# Shaping a nanobody against a Flavobacteriaceae DUF4440 protein

A methionine in a helical stretch of the target sits surrounded by side chains from the starting nanobody. That target is a DUF4440 domain-containing protein from Flavobacteriaceae, and the sequence may cover only one domain. Every structure and effect described here comes from computer prediction, with no binding measured.

Target sequence: MKIKSLIILSLASIWITNCSQPPKDVTEEIVAANKVFIELFNAHKGTEIGNLYTEGGRLFPVNSPVIEGQEAIGQFWSAVFDMGIDNGVLTTVEVESFGDTAVEEGAYSLFDSNNNKLDEGKYIIVWKNVDGQWRLDRDIFSTNMPAPQPAQEEAPAEDNSETEN

Starting nanobody: QVQLQESGGGLVQAGGSLRLSCAASRSIDNMIMANWYRQPPGMQRELVATILFDYFTKYADSVKGRFTISRDRARNTVYLQMNSLKPEDTGVYYCNAKLLPSGSAPYEEYWGQGTQVTVSS

The predicted pose of the binder on its target:
């Protein structure tokens, strides 16, 4: 039956064509979502920032436990504002999409109310498209600033501890 | 349900050093911020040092460069290293911690009982 051979070739052609399509470029959508985030950040709206995450969203601060869920993430950002971090800048470096998932690499700077730079660093965000809206699903950031060194007690040892023998 | 206990205070001569400890009675792994306050004799309590996320630090101008706040997660303890002490550093020192709740409140806040620091000239 020659018809069965033609069907097999057609299915193979469809299969190959579908596998070669490039991912959608969602960079402008992610940049727009970051604009909303930074507007809320600069307005000190921690609860509203938390609502930009997925229901099971997770935030990964440096040297801290994972912050899980919209409420806890909102409280986290509110604490950041209480410390005196006033405003920030986000810069998207790269976005790669995988259907309803996107991965963003970016950089950030944070400032006090006098525009003194307090922090700078980089981030990776896994975004999820939920009902046509891009939401933060996994959010990790890492400061470029060195960790504070514990101050050593100034040792009088050079003056008296070793020489007492 | 968390108790904070300060220790390491006492009498010290000007130019000396002290390390204050603030030990928590239970795990504080969900702590996002710790503070040291002090109350000089006859004055209002004032903020001395803050640590957020174990690395964002802020200090009162009067102690910057002399005092260092730090945290030891394994010991559930927050420290204040105080070097080059001055008589104006005299006061009762209090630790304060802010913890993320698992529930609906924005955060839980706890205070220690305080420890006396007296710096003689």
């Amino acid at each position: 039956m020659k018809i069965k051979s033609l069907i097999i070739l057609s299915l193979a052609s469809i299969w190959i064509t579908n596998c070669s399509q490039p991912p959608k470029d969602v960079t402008e959508e992610i940049v727009a979502a970051n604009k909303v985030f930074i507007e809320l950040f600069n307005a000190h709206k921690g609860t509203e920032i938390g609502n930009l995450y997925t229901e099971g969203g997770r935030l990964f601060p440096v040297n801290s436990p994972v912050i899980e869920g919209q409420e806890a993430i909102g409280q986290f950002w509110s604490a950041v504002f209480d410390m005196g971090i006033d405003n920030g800048v986000l810069t998207t470096v790269e976005v790669e999409s995988f259907g309803d998932t996107a991965v963003e690499e970016g950089a950030y700077s944070l400032f006090d109310s006098n525009n003194n730079k307090l922090d700078e660093g980089k981030y990776i965000i896994v975004w999820k498209n939920v009902d046509g809206q891009w939401r933060l699903d996994r959010d990790i950031f890492s400061t470029n600033m060195p960790a504070p060194q514990p101050a050593q007690e100034e040792a009088p040892a050079e003056d008296n501890s070793e020489t007492e023998n | 349900q968390v108790q904070l206990q300060e220790s390491g205070g006492g009498l010290v001569q000007a130019g000396g050093s002290l390390r204050l400890s603030c030990a928590a009675s239970r795990s504080i792994d969900n702590m996002i911020m710790a503070n040291w306050y002090r109350q000089p004799p006859g004055m209002q309590r004032e903020l001395v040092a803050t640590i957020l996320f174990d690395y964002f630090t802020k200090y009162a101008d009067s102690v910057k460069g002399r005092f260092t706040i730090s945290r030891d997660r394994a010991r559930n303890t927050v420290y204040l290293q105080m070097n080059s002490l001055k008589p104006e550093d005299t006061g009762v020192y209090y630790c304060n911690a802010k913890l993320l709740p698992s529930g609906s409140a924005p955060y839980e806040e706890y205070w220690g009982q305080g420890t006396q620091v007296t710096v003689s000239s």

Numbering runs sequentially along each chain, without an antibody numbering scheme. The methionine is the target's Met83, contacted by the binder's Met33 in CDR1 and Thr50, Leu52 and Phe56 in CDR2. Each step makes substitutions in the reference, the best binder so far, and is compared with it.

## Phe53→Trp/Phe56→His

This CDR2 pair is predicted to destabilize the complex, so the reference stands. Phe53 lies against the target's Pro61, Phe76 and Val80, and Phe56 against its Met83 and Asp119. The variant cannot be placed reliably. Tryptophan may be too bulky or histidine too polar, but their effects are not separable.

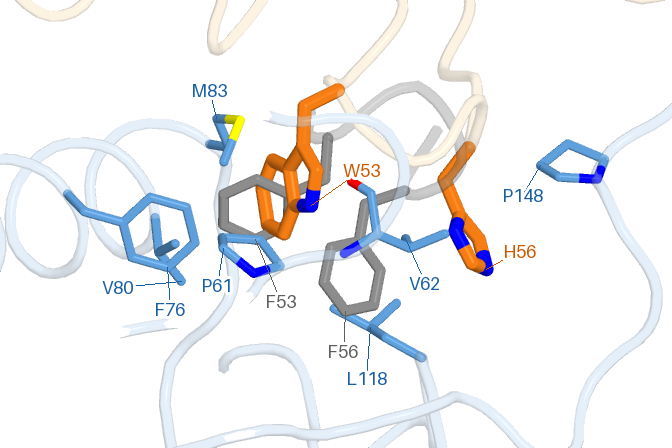
Phe53→Trp/Phe56→His near the target's Pro61, Phe76 and Met83, with old side chains gray, new ones orange and target residues blue. Dashes in these pictures mark polar contacts in a single prediction; the text counts only contacts that most of the models share.

## Asp29→Trp/Phe56→Tyr

The modelled interaction is essentially unchanged, and neither substitution is kept. In CDR1, Trp29 rests on the target's Pro65, which aspartate only grazed. Tyr56 hydrogen-bonds to the target's Asp119 and meets Ile85, but leaves Met83, as does the binder's Met33. These gains and losses may cancel.

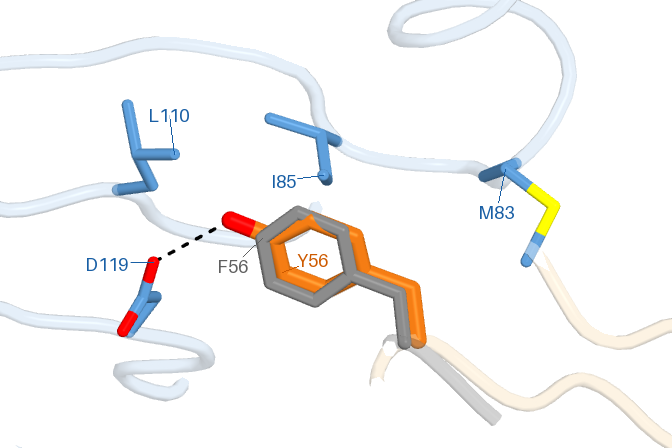
Phe56→Tyr beside the target's Met83, Ile85 and Asp119.

## Leu52→Ile/Thr57→Asn

These CDR2 substitutions are expected to reduce affinity and are dropped. Leu52 covers the target's Val80 and Met83, while Thr57 is peripheral. No dependable binding arrangement emerges for the variant. Isoleucine branches closer to the backbone than leucine and may fit this helical surface poorly, though Asn57 could also be responsible.

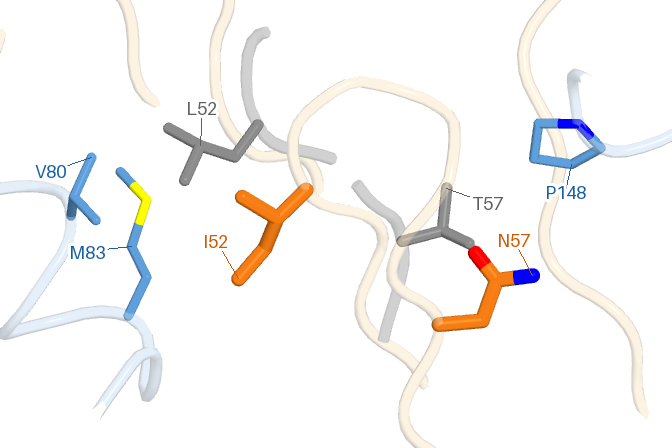
Leu52→Ile/Thr57→Asn with the target's Val80, Met83 and Pro148.

## Gly103→Lys

Lysine at this CDR3 position is predicted to be tolerated, without an advantage that would change the reference. Glycine has no consistent target contact, and lysine only brushes the target's Glu71, although the binder's Pro101 now meets the target's Ala72. Opposite charges that hardly meet probably offer little attraction in water.

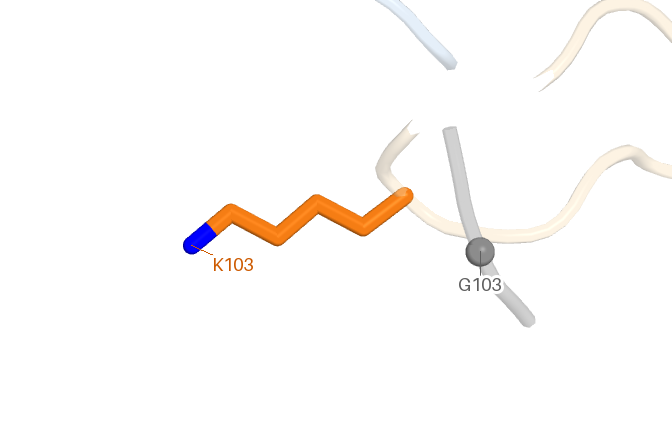
Gly103→Lys, with the old binder overlaid on the new pose and no target residue near enough to draw.

## Phe53→Met

This single substitution is expected to enhance affinity, and it enters the reference. Met53 in CDR2 keeps the contacts with the target's Pro61 and Phe76, gives up Val80, and reaches Val62 and Phe141. Its backbone also hydrogen-bonds to the target's Asn63. A flexible hydrophobic chain seems to suit this patch better than a rigid ring, perhaps letting the backbone settle closer.

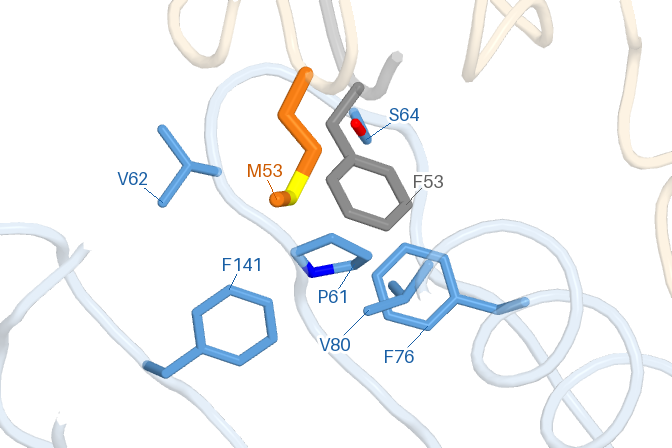
Phe53→Met among the target's Pro61, Val62, Phe76 and Phe141.

## Tyr55→Thr/Tyr107→Leu

The modelled interaction gets weaker, and the pair is discarded. In the reference, Tyr55 of CDR2 spans the target's Val62, Thr143, Met145 and Pro148 and hydrogen-bonds to its Asp119. The short threonine reaches only Thr143. Leu107 in CDR3 preserves tyrosine's packing and backbone hydrogen bond with the target's Gln75, making position 55 the likelier cause.

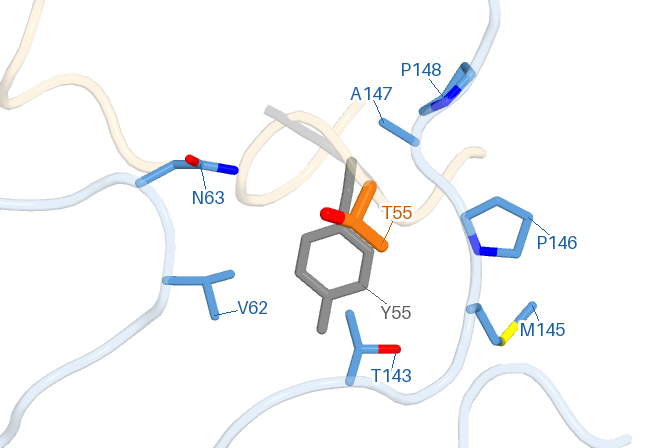
Tyr55→Thr near the target's Val62, Thr143, Met145 and Pro148.

## Ile32→Glu/Thr50→Ile

Together these are predicted to be severely damaging, and both are rejected. Ile32 in CDR1 contacts the target's Phe76, and Thr50 in CDR2 its Met83. The variant's position is too uncertain to read contacts from. A carboxylate beside a hydrophobic surface could be costly, as could extra bulk at position 50.

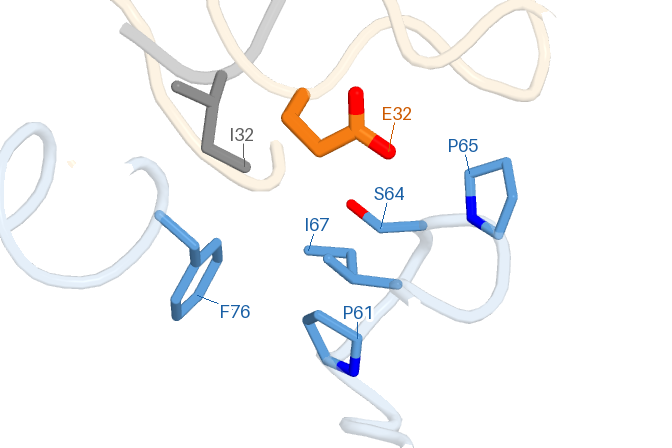
Ile32→Glu near the target's Pro65, Ile67 and Phe76.

## Tyr55→Phe/Ser104→Arg

Affinity is expected to fall, so the reference is retained. Phe55 still meets the target's Val62, Thr143 and Pro148 but loses Met145 and, lacking a hydroxyl, the hydrogen bond to Asp119. The binder's Met53 also loses its backbone bond to the target's Asn63. Position 104 in CDR3 stays marginal with either side chain, which points to the missing hydroxyl without proving it responsible.

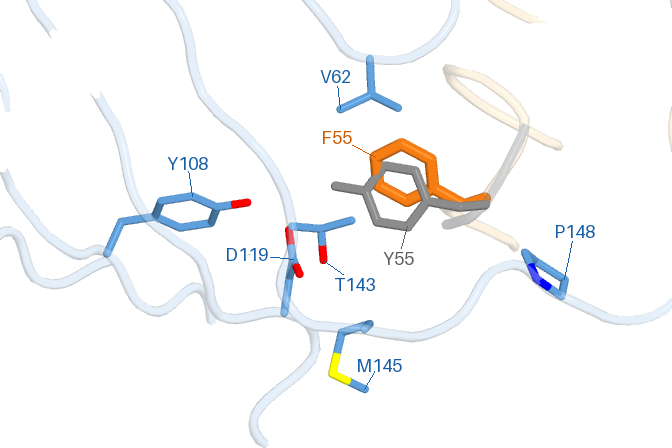
Tyr55→Phe with the target's Val62, Asp119 and Thr143.

## Asp54→Pro/Tyr55→Phe

This combination is predicted to destabilize the complex greatly and is set aside. Asp54 normally lies against the target's Asn63, but the variant has no trustworthy placement. Phe55 did less harm with its previous partner, so proline probably adds to the damage, perhaps by constraining the CDR2 backbone.

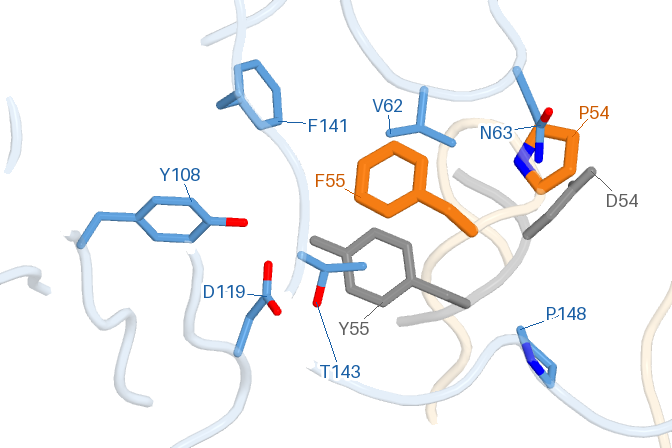
Asp54→Pro/Tyr55→Phe near the target's Val62, Asn63 and Asp119.

## Lys58→Leu/Ala105→His

Predicted affinity holds about level, and the reference stays. At the end of CDR2, Leu58 trades lysine's contact with the target's Met83 for Gly84 and Leu118. His105 in CDR3 loses alanine's faint contacts. The binder's framework Ser70 gains a hydrogen bond to the backbone of the target's Ala151, while Met53 slips off the target's Val62. The exchanges appear to balance.

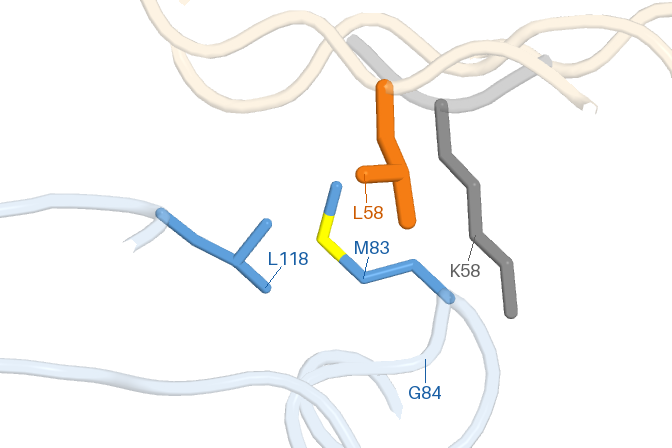
Lys58→Leu beside the target's Met83, Gly84 and Leu118.

## Leu52→Met/Ser102→Asn

The modelled interaction gets much stronger, and both substitutions are carried forward. Met52 retains the target's Val80 and Met83 and extends to Phe76 and Ala79, while the binder's Ile32 leaves Phe76. Position 102 in CDR3 has no persistent contact before or after. The long, unbranched methionine lying along the helix is the plausible source of the gain, although it is not tested alone.

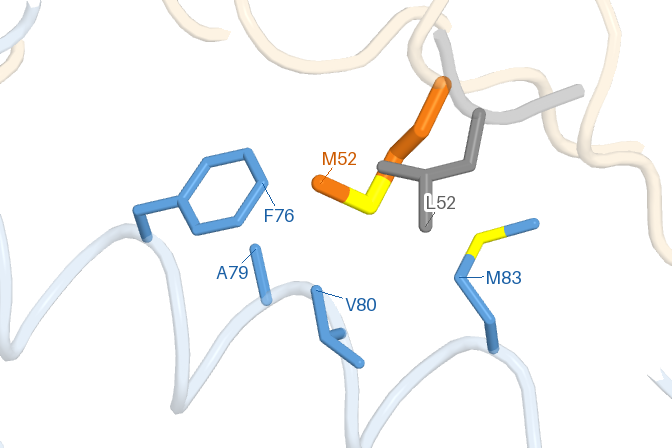
Leu52→Met against the target's Phe76, Ala79, Val80 and Met83.

## Asn30→Gly/Phe56→Leu

This pair is predicted to be advantageous and becomes part of the reference. Leu56 keeps phenylalanine's contacts with the target's Met83 and Ile85 but loses Leu118. Position 30 in CDR1 only skims the target's Pro65 either way, and the binder's Ile32 returns to the target's Phe76. The contacts do not clearly explain the gain, though glycine might relax the loop.

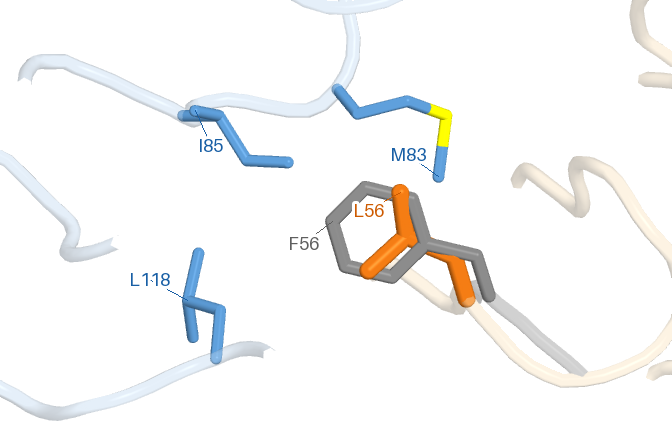
Phe56→Leu with the target's Met83, Ile85 and Leu118.

## Ile51→Val/Tyr55→Lys

These CDR2 substitutions are expected to reduce affinity sharply and are not kept. Lys55 loses tyrosine's packing and its hydrogen bond to the target's Asp119, and merely brushes Asn63. Val51 loses a faint contact with the target's Met83, and the binder shifts. A positive charge apparently cannot replace the ring, even with an aspartate available.

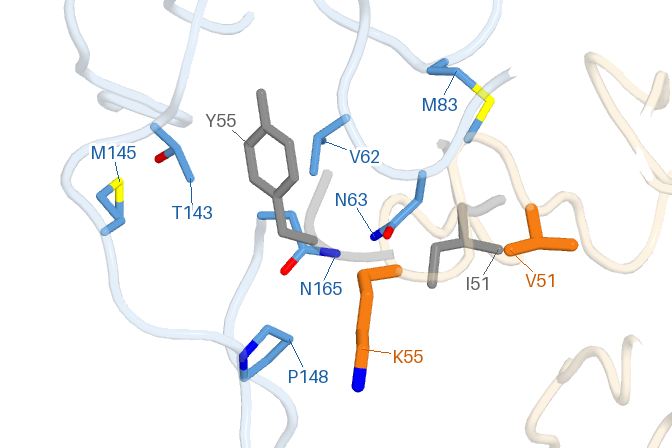
Ile51→Val/Tyr55→Lys near the target's Val62, Asn63, Met83 and Thr143.

## Met31→Pro/Ile32→Ser

The CDR1 pair is predicted to stabilize the complex, giving a new reference. Pro31 rests on the target's Pro65 and Ile67, where methionine had no lasting contact, while Ser32 gives up Phe76. The binder repositions, bringing its Leu56 against the target's Leu118 and Asp119 and shedding some framework contacts with the target's tail. Proline may supply both nonpolar surface and a stiffer loop, but the credit belongs to the pair.

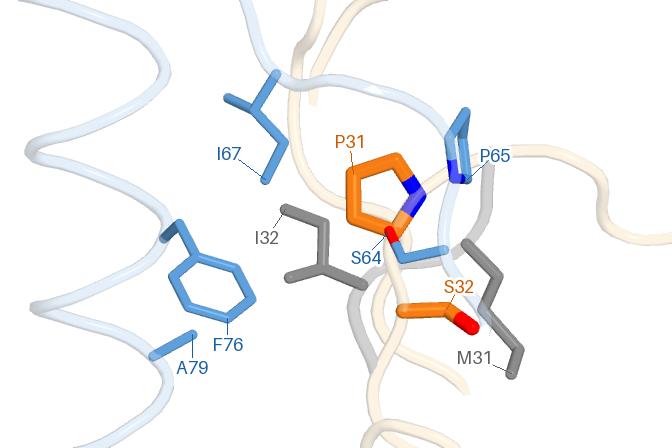
Met31→Pro/Ile32→Ser near the target's Pro65, Ile67 and Phe76.

## Leu56→Arg

Arginine alone is predicted to be highly damaging, so leucine stays. Leu56 sits among the target's Met83, Ile85, Leu118 and Asp119, whereas the variant cannot be positioned with confidence. Despite the aspartate, these surroundings are mostly hydrophobic and probably accommodate a long, charged side chain poorly.

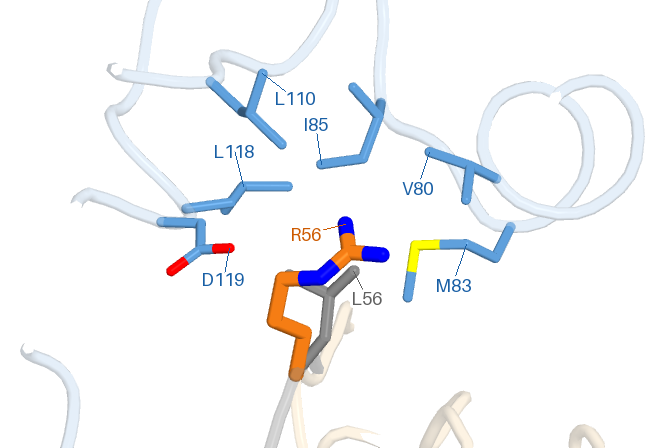
Leu56→Arg, overlaid on the earlier design's pose, with the target's Met83, Ile85, Leu118 and Asp119.

## Tyr55→Met/Asn102→Asp

The modelled interaction becomes far weaker, and the variant is dropped. Met55 abandons tyrosine's partners for the target's Ala147 as the binder shifts. In the current reference, Asn102 hydrogen-bonds to the backbone of the target's Val66 and Glu68 and touches Ile67, and Asp102 loses all of this. Aspartate lacks the amide's hydrogen-bond donor and may be repelled by Glu68. Either loss could matter.

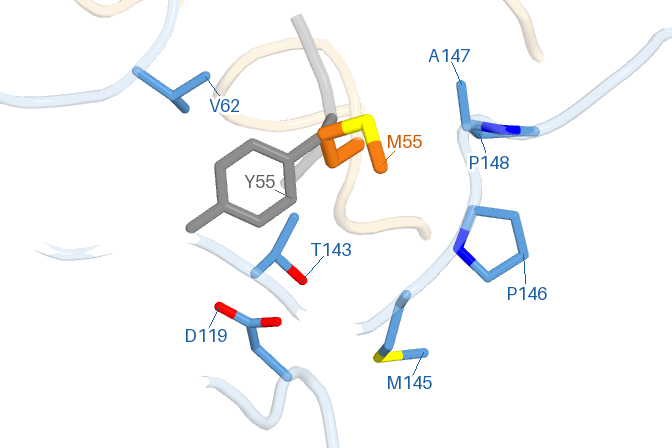
Tyr55→Met near the target's Asp119, Thr143, Met145 and Ala147.

## Tyr55→Glu/Thr57→Met

A steep drop in affinity is expected, leaving the reference as it is. No reliable arrangement of the complex is found. Glutamate removes the ring and could put a negative charge beside the target's Asp119. Thr57 only grazes the target's Met83, Leu118 and Pro148, but an effect of the larger methionine cannot be excluded.

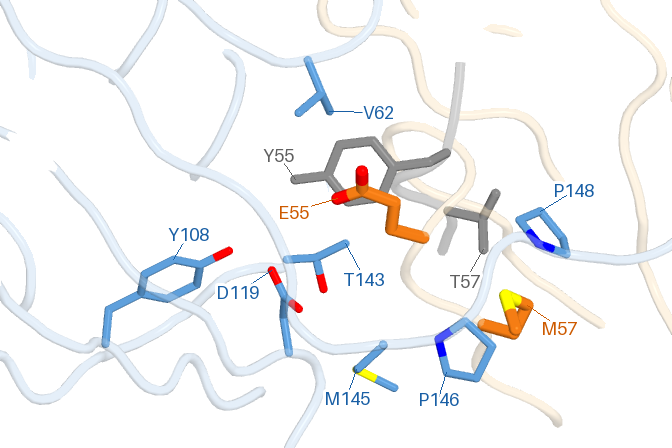
Tyr55→Glu/Thr57→Met with the target's Val62, Asp119, Thr143 and Pro148.

## Leu56→Phe/Pro101→Ser

These substitutions are predicted to destabilize the complex substantially, and neither is adopted. Phe56 keeps the target's Met83, Ile85 and Leu118 but loses Asp119, and the binder's Lys58 leaves the target's Gly84, Asp112 and Leu118. Ser101 hardly reaches the target's Gln75, on which proline rested. Earlier references accommodate Phe56, so a loosened CDR3 or the repositioned binder may contribute.

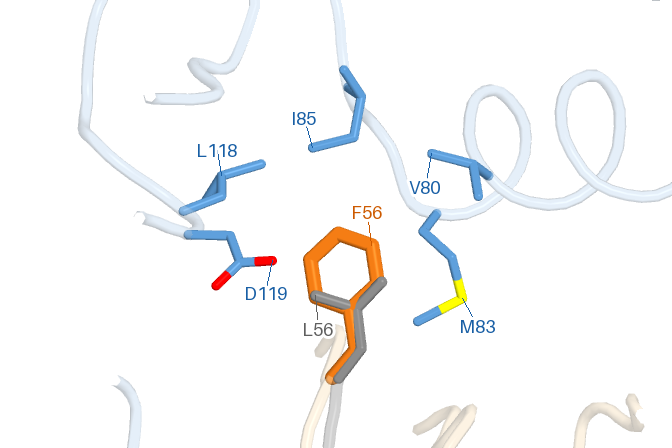
Leu56→Phe among the target's Met83, Ile85, Leu118 and Asp119.

## What the target wants from a binder

The best design carries Asn30→Gly/Met31→Pro/Ile32→Ser/Leu52→Met/Phe53→Met/Phe56→Leu/Ser102→Asn. Its interface is modelled with confidence, and its predicted affinity is far above that of the starting nanobody.

Final nanobody: QVQLQESGGGLVQAGGSLRLSCAASRSIDGPSMANWYRQPPGMQRELVATIMMDYLTKYADSVKGRFTISRDRARNTVYLQMNSLKPEDTGVYYCNAKLLPNGSAPYEEYWGQGTQVTVSS

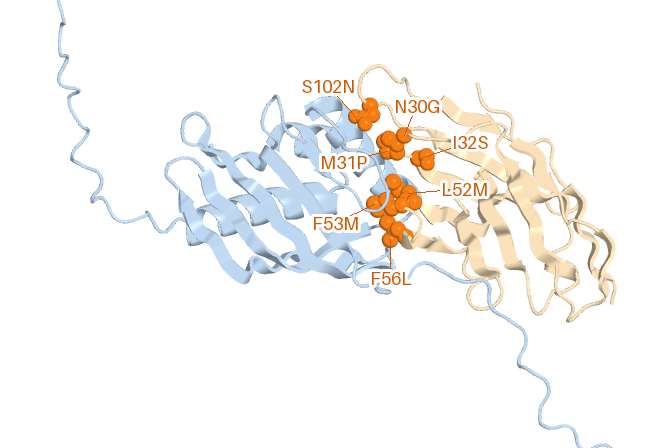
The final complex, with the target pale blue, the binder pale orange and side chains that differ from the start as orange spheres.

The predictions favor an interface centered on CDR2, with flexible hydrophobic side chains at binder positions 52 and 53. Met52 follows the target's helix from Phe76 to Met83, and Met53 reaches its Pro61, Val62 and Phe141. Only the latter gain is shown by a single substitution.

Position 55 appears to need tyrosine, whose ring packs while its hydroxyl can bond to the target's Asp119. Every replacement fares worse, although each comes with a second substitution. Position 56 favors an uncharged, hydrophobic side chain against the target's Met83 and Ile85, with leucine in the best design.

Around this core, the models favor the binder's Pro31 against the target's Pro65 and Ile67, Pro101 against its Gln75, and the neutral amide of Asn102 beside the backbone of its Val66 and Glu68. Binder positions 29, 58, 103 and 105 seem more permissive.

The clearest thing to avoid is arginine at 56. With less certainty, the predictions also disfavor charge at 32, 55 or 102, proline at 54, isoleucine at 50 or 52, and tryptophan at 53.